The target was the J domain of the J domain-containing protein APJ1 from Saccharomyces cerevisiae.

Target sequence: NTSLYDSLNVTAAASTSEIKKAYRNAALKYHPDKNNHTEESKRKFQEICQAYEILKDNRLRALYDQYGTT

Starting antibody Fv, numbered sequentially along each chain: VH: EVQLVESGGGLVQPGGSLRLSCAASGYTFKYYQIHWVRQAPGKGLEWVGMISMYDGTTRFNPNFKDRFTISADTSKNTAYLQMNSLRAEDTAVYYCATSQPPFPVFYYWGQGTLVTVSS VL: DIQMTQSPSSLSASVGDRVTITCKSSQSLYDSDFDINFLAWYQQKPGKAPKLLIYWANILQSGVPSRFSGSGSGTDFTLTISSLQPEDFATYYCQQSRSYPLTFGQGTKVEIK

The two are predicted to dock like this:
């Protein structure tokens, strides 16, 4: 029930470049290897990766924006 | 801790086939790729190809043409390198390595398995 | 394909020396959207698998001694060992991940006098 945009700490108006930079920053921050493989860091990293897989694709992003599902 | 173990190497005659395995353990993150990298005796590193353990996407070094294929059994966290029509120049230590988002950086490597192609 | 050229191919140095290895790519490794240079450095000791030292040109991998550093951008990159130690005897490889196929430099062998 977490917004994909919230997972990357960006707004729904974010450009592709803003999404890519947010993903780089979030990936560095929450990478499990840098966070002792805690359950929280694994969960956050999965959320970040899932959000980026959808938001990087213009078609998938448009579908997400239309339906708003999480 | 994350571990990668290659197996299946050995001696094979020219023209033969061999299937290598790379078993990953200690890895609970699902968004990762397994890459194969080889090193001929006394030579440098050569990327062979990869498979995404999340969605099955593969990429290959074109130098191997259609002789090598990569597959995975994600339920076992294992990737496979099928090598066909082997030649003497395929003699090498074959490593598997993992990468994860955002880009292919090889954080963990296996110990390597030796493939020798000789009559 | 992006070609990676390292220099020197080999070098000999004494313990305590500052060692510099360069890596040049045939195309830029910089992506302005991510603000990342897609260049990594690996160390390989005889009979062992490579070990990641540095990724994204200048990020030191966890557990790697701070005497290792990476710099550069675009097509020109440098690995520096600020004070060479006996355990740093190894071959070093750069690797680009900007585009497939992934490619490595030919390696630089560092020998201790």
């Amino acid at each position: 029930n977490t917004s994909l945009y919230d997972s990357l700490n960006v707004t729904a108006a974010a450009s592709t470049s803003e999404i890519k930079k947010a993903y780089r920053n979030a990936a560095l921050k929450y990478h499990p290897d840098k966070n002792n493989h805690t359950e929280e860091s694994k969960r956050k990293f999965q959320e970040i990766c899932q959000a980026y897989e959808i938001l990087k694709d213009n078609r998938l992003r448009a579908l997400y924006d239309q339906y708003g599902t999480t | 801790e994350v571990q990668l173990v290659e197996s299946g190497g050995g001696l094979v005659q020219p023209g033969g086939s061999l299937r290598l395995s790379c078993a990953a353990s200690g890895y609970t993150f699902k968004y990762y790729q397994i890459h194969w990298v080889r090193q001929a005796p006394g030579k440098g590193l050569e990327w062979v190809g990869m498979i995404s353990m999340y969605d099955g996407t593969t990429r290959f070094n074109p130098n191997f043409k259609d002789r090598f294929t990569i597959s995975a059994d994600t339920s076992k966290n294992t990737a496979y390198l099928q090598m066909n029509s082997l030649r003497a120049e395929d003699t090498a230590v074959y490593y598997c390595a993992t990468s994860q988002p955002p880009f292919p950086v090889f954080y963990y490597w296996g110990q390597g398995t030796l493939v020798t192609v000789s009559s | 394909d992006i070609q990676m050229t390292q220099s020197p191919s080999s070098l000999s140095a004494s313990v305590g020396d500052r060692v510099t290895i360069t890596c040049k790519s045939s195309q830029s490794l910089y992506d302005s959207d991510f603000d990342i240079n897609f260049l990594a450095w690996y160390q390989q000791k005889p009979g062992k698998a490579p070990k990641l030292l540095i990724y994204w040109a200048n990020i030191l991998q966890s557990g790697v001694p701070s005497r290792f550093s990476g710099s550069g951008s675009g097509t020109d990159f440098t690995l520096t060992i600020s004070s060479l130690q006996p355990e740093d005897f190894a071959t070093y490889y750069c690797q680009q991940s900007r585009s497939y196929p992934l490619t490595f430099g030919q390696g630089t062998k560092v020998e201790i006098k």

Every structure and binding effect described here was predicted by computation, not measured.

## Round 1

VH Phe29Arg and VL Tyr55Trp together were predicted to bind worse than the starting design, which remained the reference. In CDR-H1, Phe29 had packed against target Phe45, Gln46 and Cys49, while the framework residue Tyr55 lay against target Leu28. The variant could not be placed reliably. A charge on a largely nonpolar patch or an oversized ring could each have been responsible.

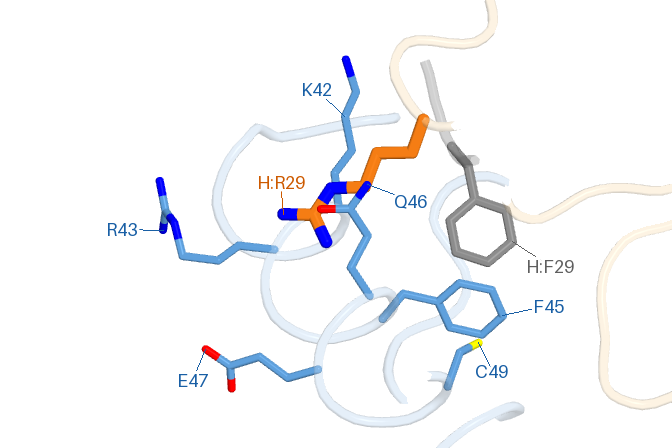
VH Phe29Arg overlaid on the reference pose near target Phe45, Gln46 and Cys49, with the old side chain gray, the new one orange and target residues blue. Dashes in these pictures mark polar contacts in a single prediction; only those that persist from model to model count as bonds in the text.

## Round 2

Combining VH Tyr31Ala with VL Asp33Trp gave a far poorer predicted binder, with no dependable pose. Tyr31 had covered target Cys49 and Gln50. Asp33, in CDR-L1, had hydrogen-bonded to target Ser17 and formed a salt bridge with target Lys20. Alanine offers little packing surface and tryptophan no negative charge, so both sites may have suffered.

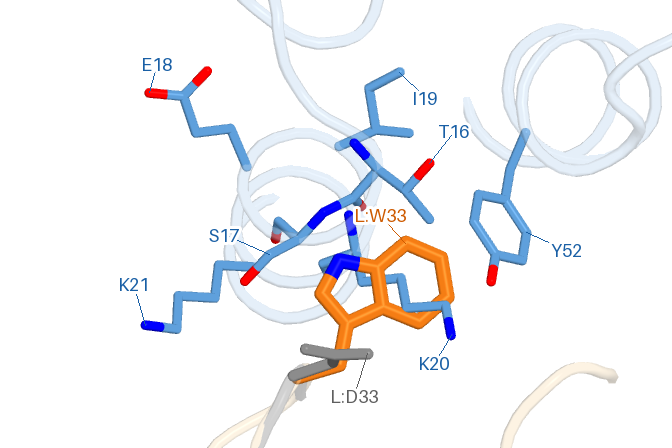
VL Asp33Trp overlaid on the reference pose beside target Ser17 and Lys20.

## Round 3

VL Asp35Glu with VL Tyr55Asp was expected to reduce affinity. Asp35 had held target Arg24 through a salt bridge and a backbone hydrogen bond. Glutamate kept the charge but lengthened the side chain, while aspartate at 55 replaced the ring beside target Leu28 with a charged group. The resulting pose was uncertain, and the two effects could not be separated.

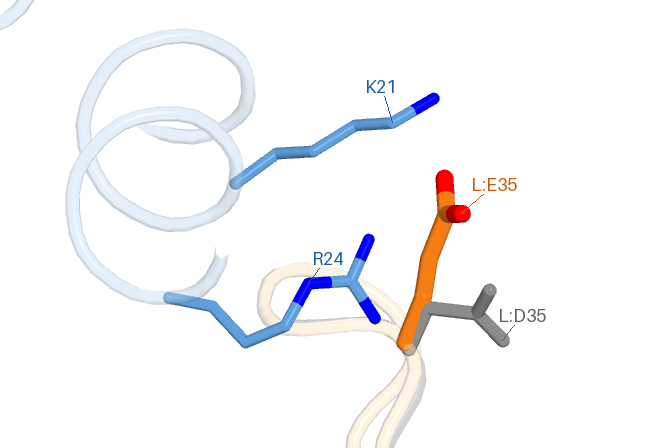
VL Asp35Glu with target Lys21 and Arg24.

## Round 4

On its own, VL Tyr55Thr was predicted to destabilize the complex. No reliable pose emerged, but threonine was plausibly too short to reproduce the tyrosine's packing on target Leu28. Framework residues can matter at an interface just as loop residues do.

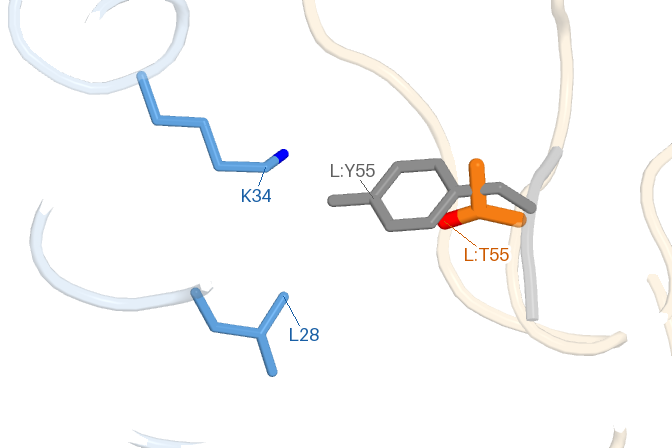
VL Tyr55Thr overlaid on the reference pose near target Leu28 and Lys34.

## Round 5

VL Asp33Gly, Phe34Leu and Tyr55Arg were together predicted to bind much worse, and the binding mode was unresolved. Phe34, in CDR-L1, had packed on target Lys20 and Tyr52, with a backbone hydrogen bond to target Arg24. The variant removed that ring, the acid that paired with Lys20 and the ring over target Leu28, leaving several possible causes.

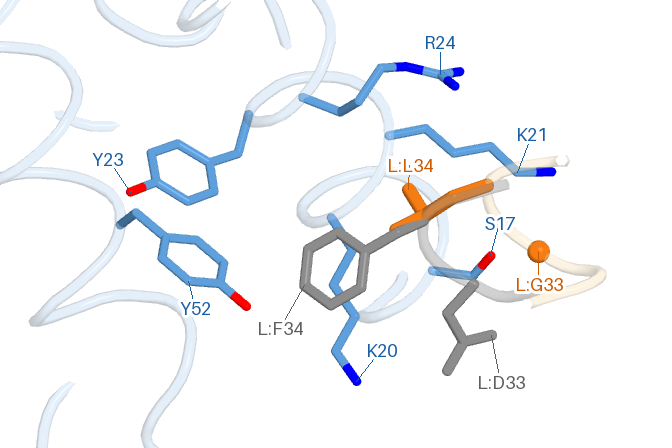
VL Phe34Leu and Asp33Gly overlaid on the reference pose near target Ser17, Lys20, Arg24 and Tyr52.

## Round 6

VH Tyr31Arg, VH Pro101Val and VL Asp35Ser made a markedly poorer predicted binder. Both Tyr31 and the CDR-H3 residue Pro101 had touched target Cys49, and serine could not replace Asp35's salt bridge to target Arg24. Without a trustworthy pose, no single substitution could be blamed.

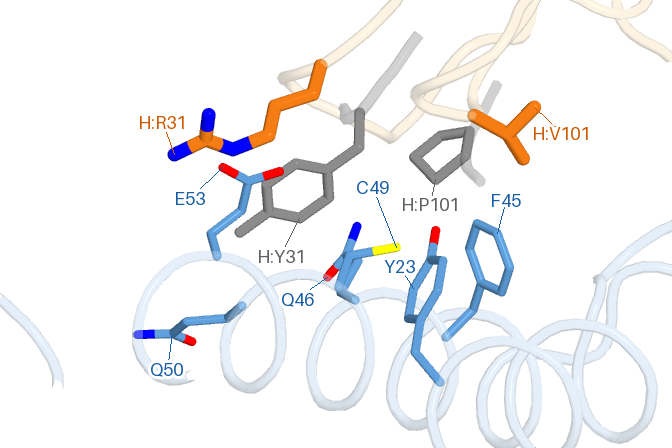
VH Tyr31Arg and Pro101Val with target Tyr23, Cys49 and Gln50.

## Round 7

The combination of VH Phe29Pro, VL Asp35Asn and VL Trp56Tyr was expected to reduce affinity sharply. Trp56, in CDR-L2, had spanned target Arg24 and Leu28. Tyrosine has a smaller ring, asparagine lacks the charge that attracted Arg24, and proline can distort a loop. All remained possible explanations, since the model settled on no clear pose.

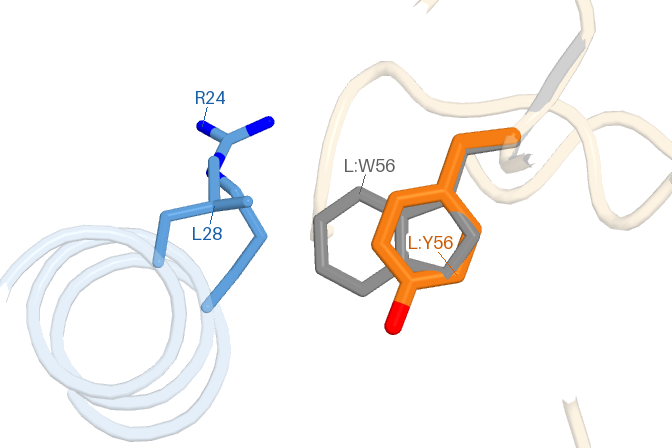
VL Trp56Tyr overlaid on the reference pose beside target Arg24 and Leu28.

## Round 8

VH Phe29Leu with VH Tyr107Trp was predicted to stabilize the complex, and this variant became the reference. Leu29 kept the contact with target Phe45 but gave up Gln46 and Cys49. In CDR-H3, Tyr107 had only grazed target His31 and Asp33, whereas the larger tryptophan packed on His31. VH Tyr27 also gained packing on target Lys42. The new contacts may have outweighed the lost ones, though neither substitution was tested alone.

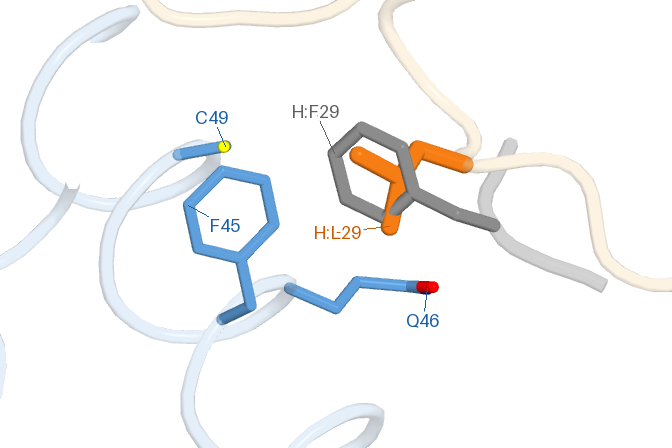
VH Phe29Leu with target Phe45, Gln46 and Cys49.

## Round 9

VH Trp107Leu plus VL Ser62Val was predicted to bind worse than the new reference. Leucine only brushed target His31 and Asp33, losing the tryptophan's packing. Position 62, in CDR-L2, stayed marginal, lightly touching target Asp33 before and both Asp33 and Lys34 afterward. Losing the aromatic ring may have hurt, as may placing nonpolar valine near charged residues.

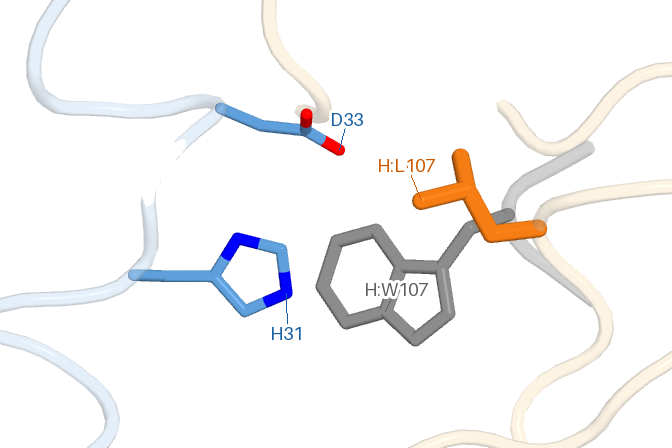
VH Trp107Leu with target His31 and Asp33.

## Round 10

VL Trp56Asp alone was predicted to destabilize the complex severely, leaving no credible pose. An acid near target Arg24 might seem attractive, but aspartate offers almost none of the nonpolar surface that tryptophan had laid across Arg24 and target Leu28. This site apparently valued packing over charge pairing.

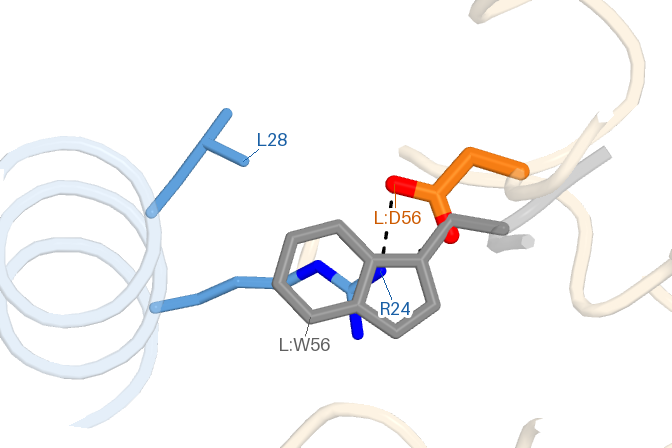
VL Trp56Asp with target Arg24 and Leu28.

## Round 11

The single substitution VL Phe34Leu produced a much poorer predicted binder that could not be docked with confidence. Leucine preserved hydrophobicity, so the result suggested that target Lys20 and Tyr52 suited the size and flat face of a phenyl ring. This change alone could have accounted for much of the loss in round 5.

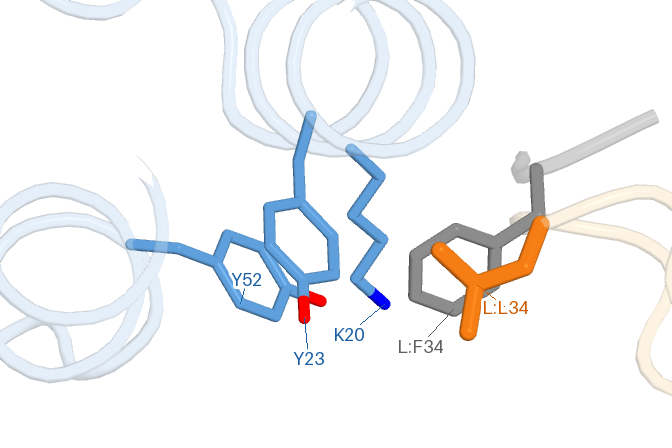
VL Phe34Leu with target Lys20, Tyr23 and Tyr52.

## Round 12

VH Tyr27Ser, VL Ser32Pro and VL Trp56Ile left predicted affinity about unchanged, and the reference was kept. Ser27 lost the tyrosine's packing and hydrogen bond at target Lys42, and Ile56 lost steady contact with target Arg24 and Leu28. Position 32 went from a glancing touch to a backbone hydrogen bond with target Lys21.

The pose also shifted. VH Pro102 traded packing on target Tyr23 for a backbone hydrogen bond to it and packing on target Phe45, while VH Phe103 reached Arg24. VH Leu29 left Phe45, and VH Tyr31 left target Cys49. The rearrangement may have offset the losses.

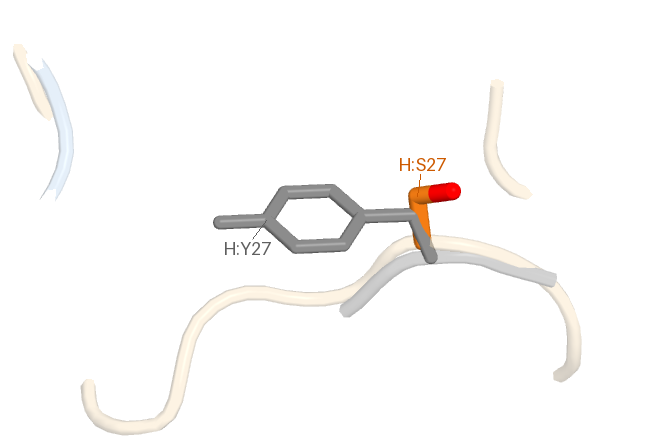
VH Tyr27Ser, with the old binder overlaid on the new pose and no target residue near enough to draw.

## Round 13

Pairing VH Tyr108Gln with VL Phe34Met was expected to reduce affinity greatly, and gave no reliable pose. Tyr108, in CDR-H3, had hydrogen-bonded to target Asp33, which the shorter glutamine might not reach. Methionine, like leucine, offered no ring to target Lys20 and Tyr52.

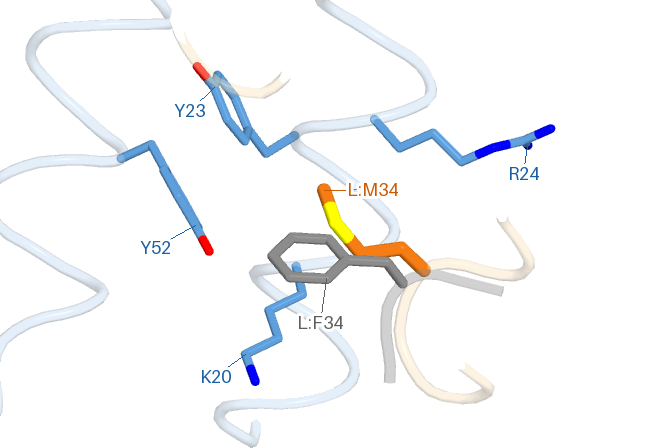
VL Phe34Met with target Lys20, Tyr23, Arg24 and Tyr52.

## Round 14

With VH Phe103Leu and VL Asp33Asn, the design was predicted to bind far worse, and its placement became uncertain. Phe103 had made no steady target contact, although it could have supported CDR-H3. Asparagine kept the shape of VL Asp33 but not its charge, making loss of the salt bridge to target Lys20 a plausible cause.

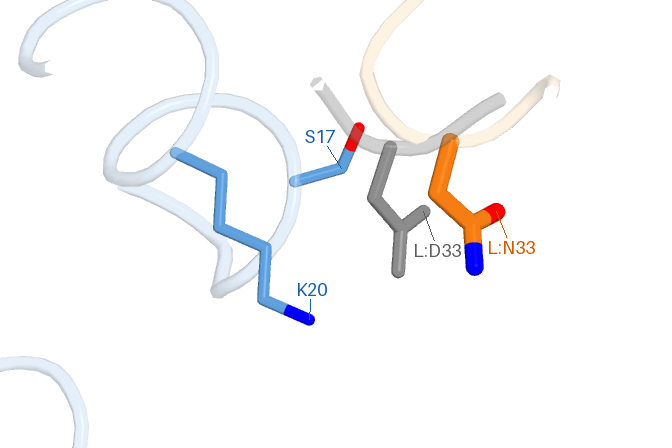
VL Asp33Asn overlaid on the reference pose beside target Ser17 and Lys20.

## Round 15

VH Pro101Glu was expected to enhance affinity and was carried forward as the reference. Proline had simply packed on target Cys49. Glutamate formed a salt bridge with target Lys56, packed on and hydrogen-bonded to target Tyr52, and made a backbone hydrogen bond with target Tyr23. These gains apparently outweighed the nearby like charge of target Glu53. Elsewhere, VH Tyr54 gained packing on Glu53, and VL Asp33 added backbone hydrogen bonds with target Ser17 and Lys21.

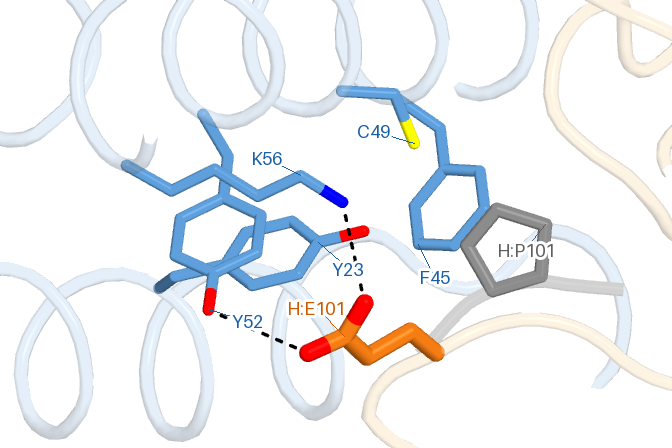
VH Pro101Glu with target Tyr23, Cys49, Tyr52 and Lys56.

## Round 16

VH Gly56Leu, together with the reversion VH Glu101Pro, yielded a poorer predicted binder. Position 56, in CDR-H2, had no steady target contact either way. Proline only grazed target Tyr23, giving up the glutamate's polar network. VH Gln100 gained a hydrogen bond to target His31, but VH Phe103 lost its packing there, and VL Asp33 lost both backbone hydrogen bonds. In light of round 15, the reversion was the likelier cause.

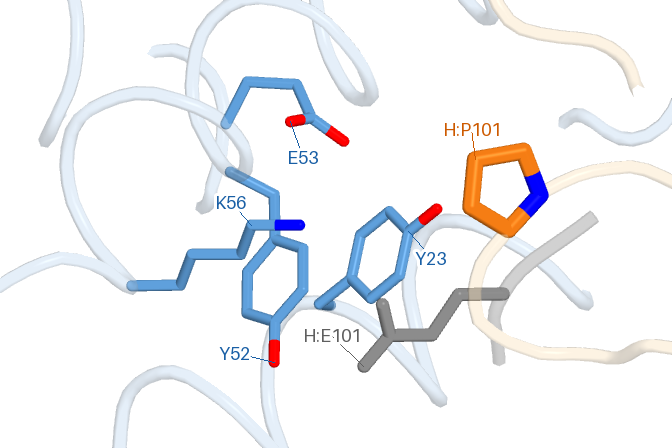
VH Glu101Pro with target Tyr23, Tyr52, Glu53 and Lys56.

## Round 17

VH Tyr54Phe and VL Phe34Arg were predicted to destabilize the complex strongly, with no well-defined pose. The first removed a hydroxyl from the CDR-H2 ring that had packed on target Glu53. The second replaced a ring with a positive charge near target Lys20 and Arg24, and seemed the more damaging given round 11.

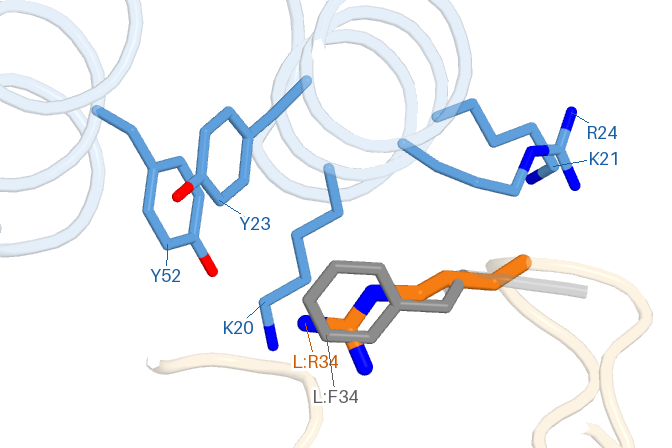
VL Phe34Arg overlaid on the reference pose near target Lys20, Arg24 and Tyr52.

## Round 18

VH Asp55Thr, Pro104Gly and Trp107Phe together gave a better predicted binder, which became the reference. In CDR-H2, Thr55 lightly touched target Glu53, where aspartate had made no steady contact. Position 104, in CDR-H3, had no steady contact before or after, and Phe107 only skimmed target His31 and Asp33 where tryptophan had packed on His31. The contacts did not explain the gain, although less repulsion from Glu53 or a more flexible loop might have contributed.

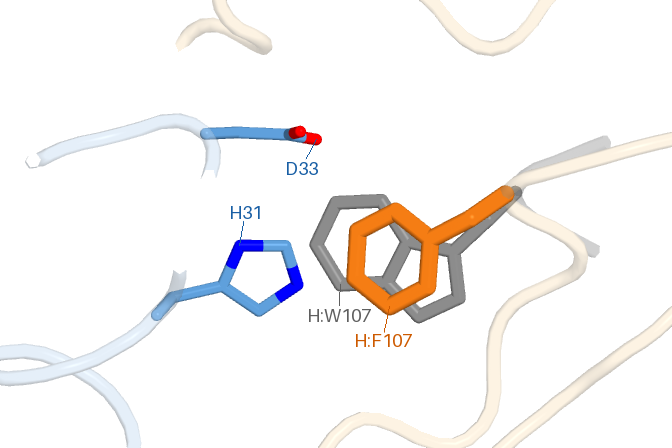
VH Trp107Phe with target His31 and Asp33.

## What the predictions favor

The round 18 design was the best overall, with a confidently modelled interface and far better predicted binding than the start. It differed only in VH, by Phe29Leu, Asp55Thr, Pro101Glu, Pro104Gly and Tyr107Phe.

Final sequence: VH: EVQLVESGGGLVQPGGSLRLSCAASGYTLKYYQIHWVRQAPGKGLEWVGMISMYTGTTRFNPNFKDRFTISADTSKNTAYLQMNSLRAEDTAVYYCATSQEPFGVFFYWGQGTLVTVSS VL: DIQMTQSPSSLSASVGDRVTITCKSSQSLYDSDFDINFLAWYQQKPGKAPKLLIYWANILQSGVPSRFSGSGSGTDFTLTISSLQPEDFATYYCQQSRSYPLTFGQGTKVEIK

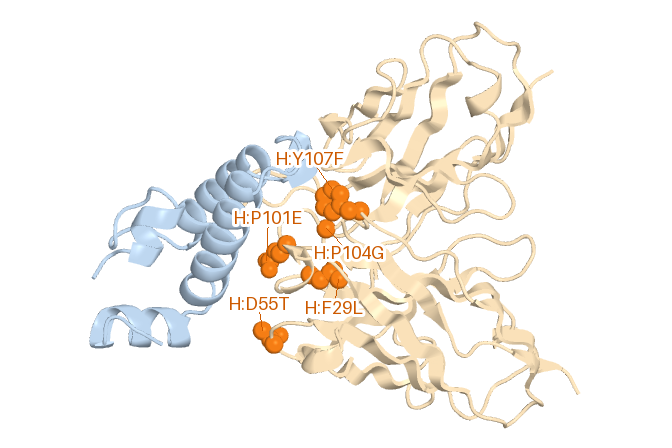
The final complex, with the target pale blue, the binder pale orange and side chains that differ from the start shown as orange spheres.

The predictions favored an acid at VH 101, reaching target Lys56 and Tyr52, and aromatic rings at VL 34, against target Lys20 and Tyr52, and VL 55, against target Leu28. Tryptophan at VL 56 suited target Arg24 and Leu28, although a shifted pose managed without it. Each of these four positions had support from a single substitution.

Evidence from combined substitutions also favored keeping VL Asp33 and Asp35 by target Lys20 and Arg24, VH Tyr31 over target Cys49 and Gln50, and VH Tyr108 bonded to target Asp33. VH Pro102 and Phe103 supplied further nonpolar packing around target Tyr23, Ala27, His31 and Phe45. Leucine at VH 29 and an aromatic residue at VH 107 accompanied gains, but neither made a firm contact in the final model.

The changes to avoid, by these predictions, were replacing the VL contact rings with small or charged side chains, treating leucine as equivalent to VL Phe34, and removing the acids that faced the target's lysines and arginine.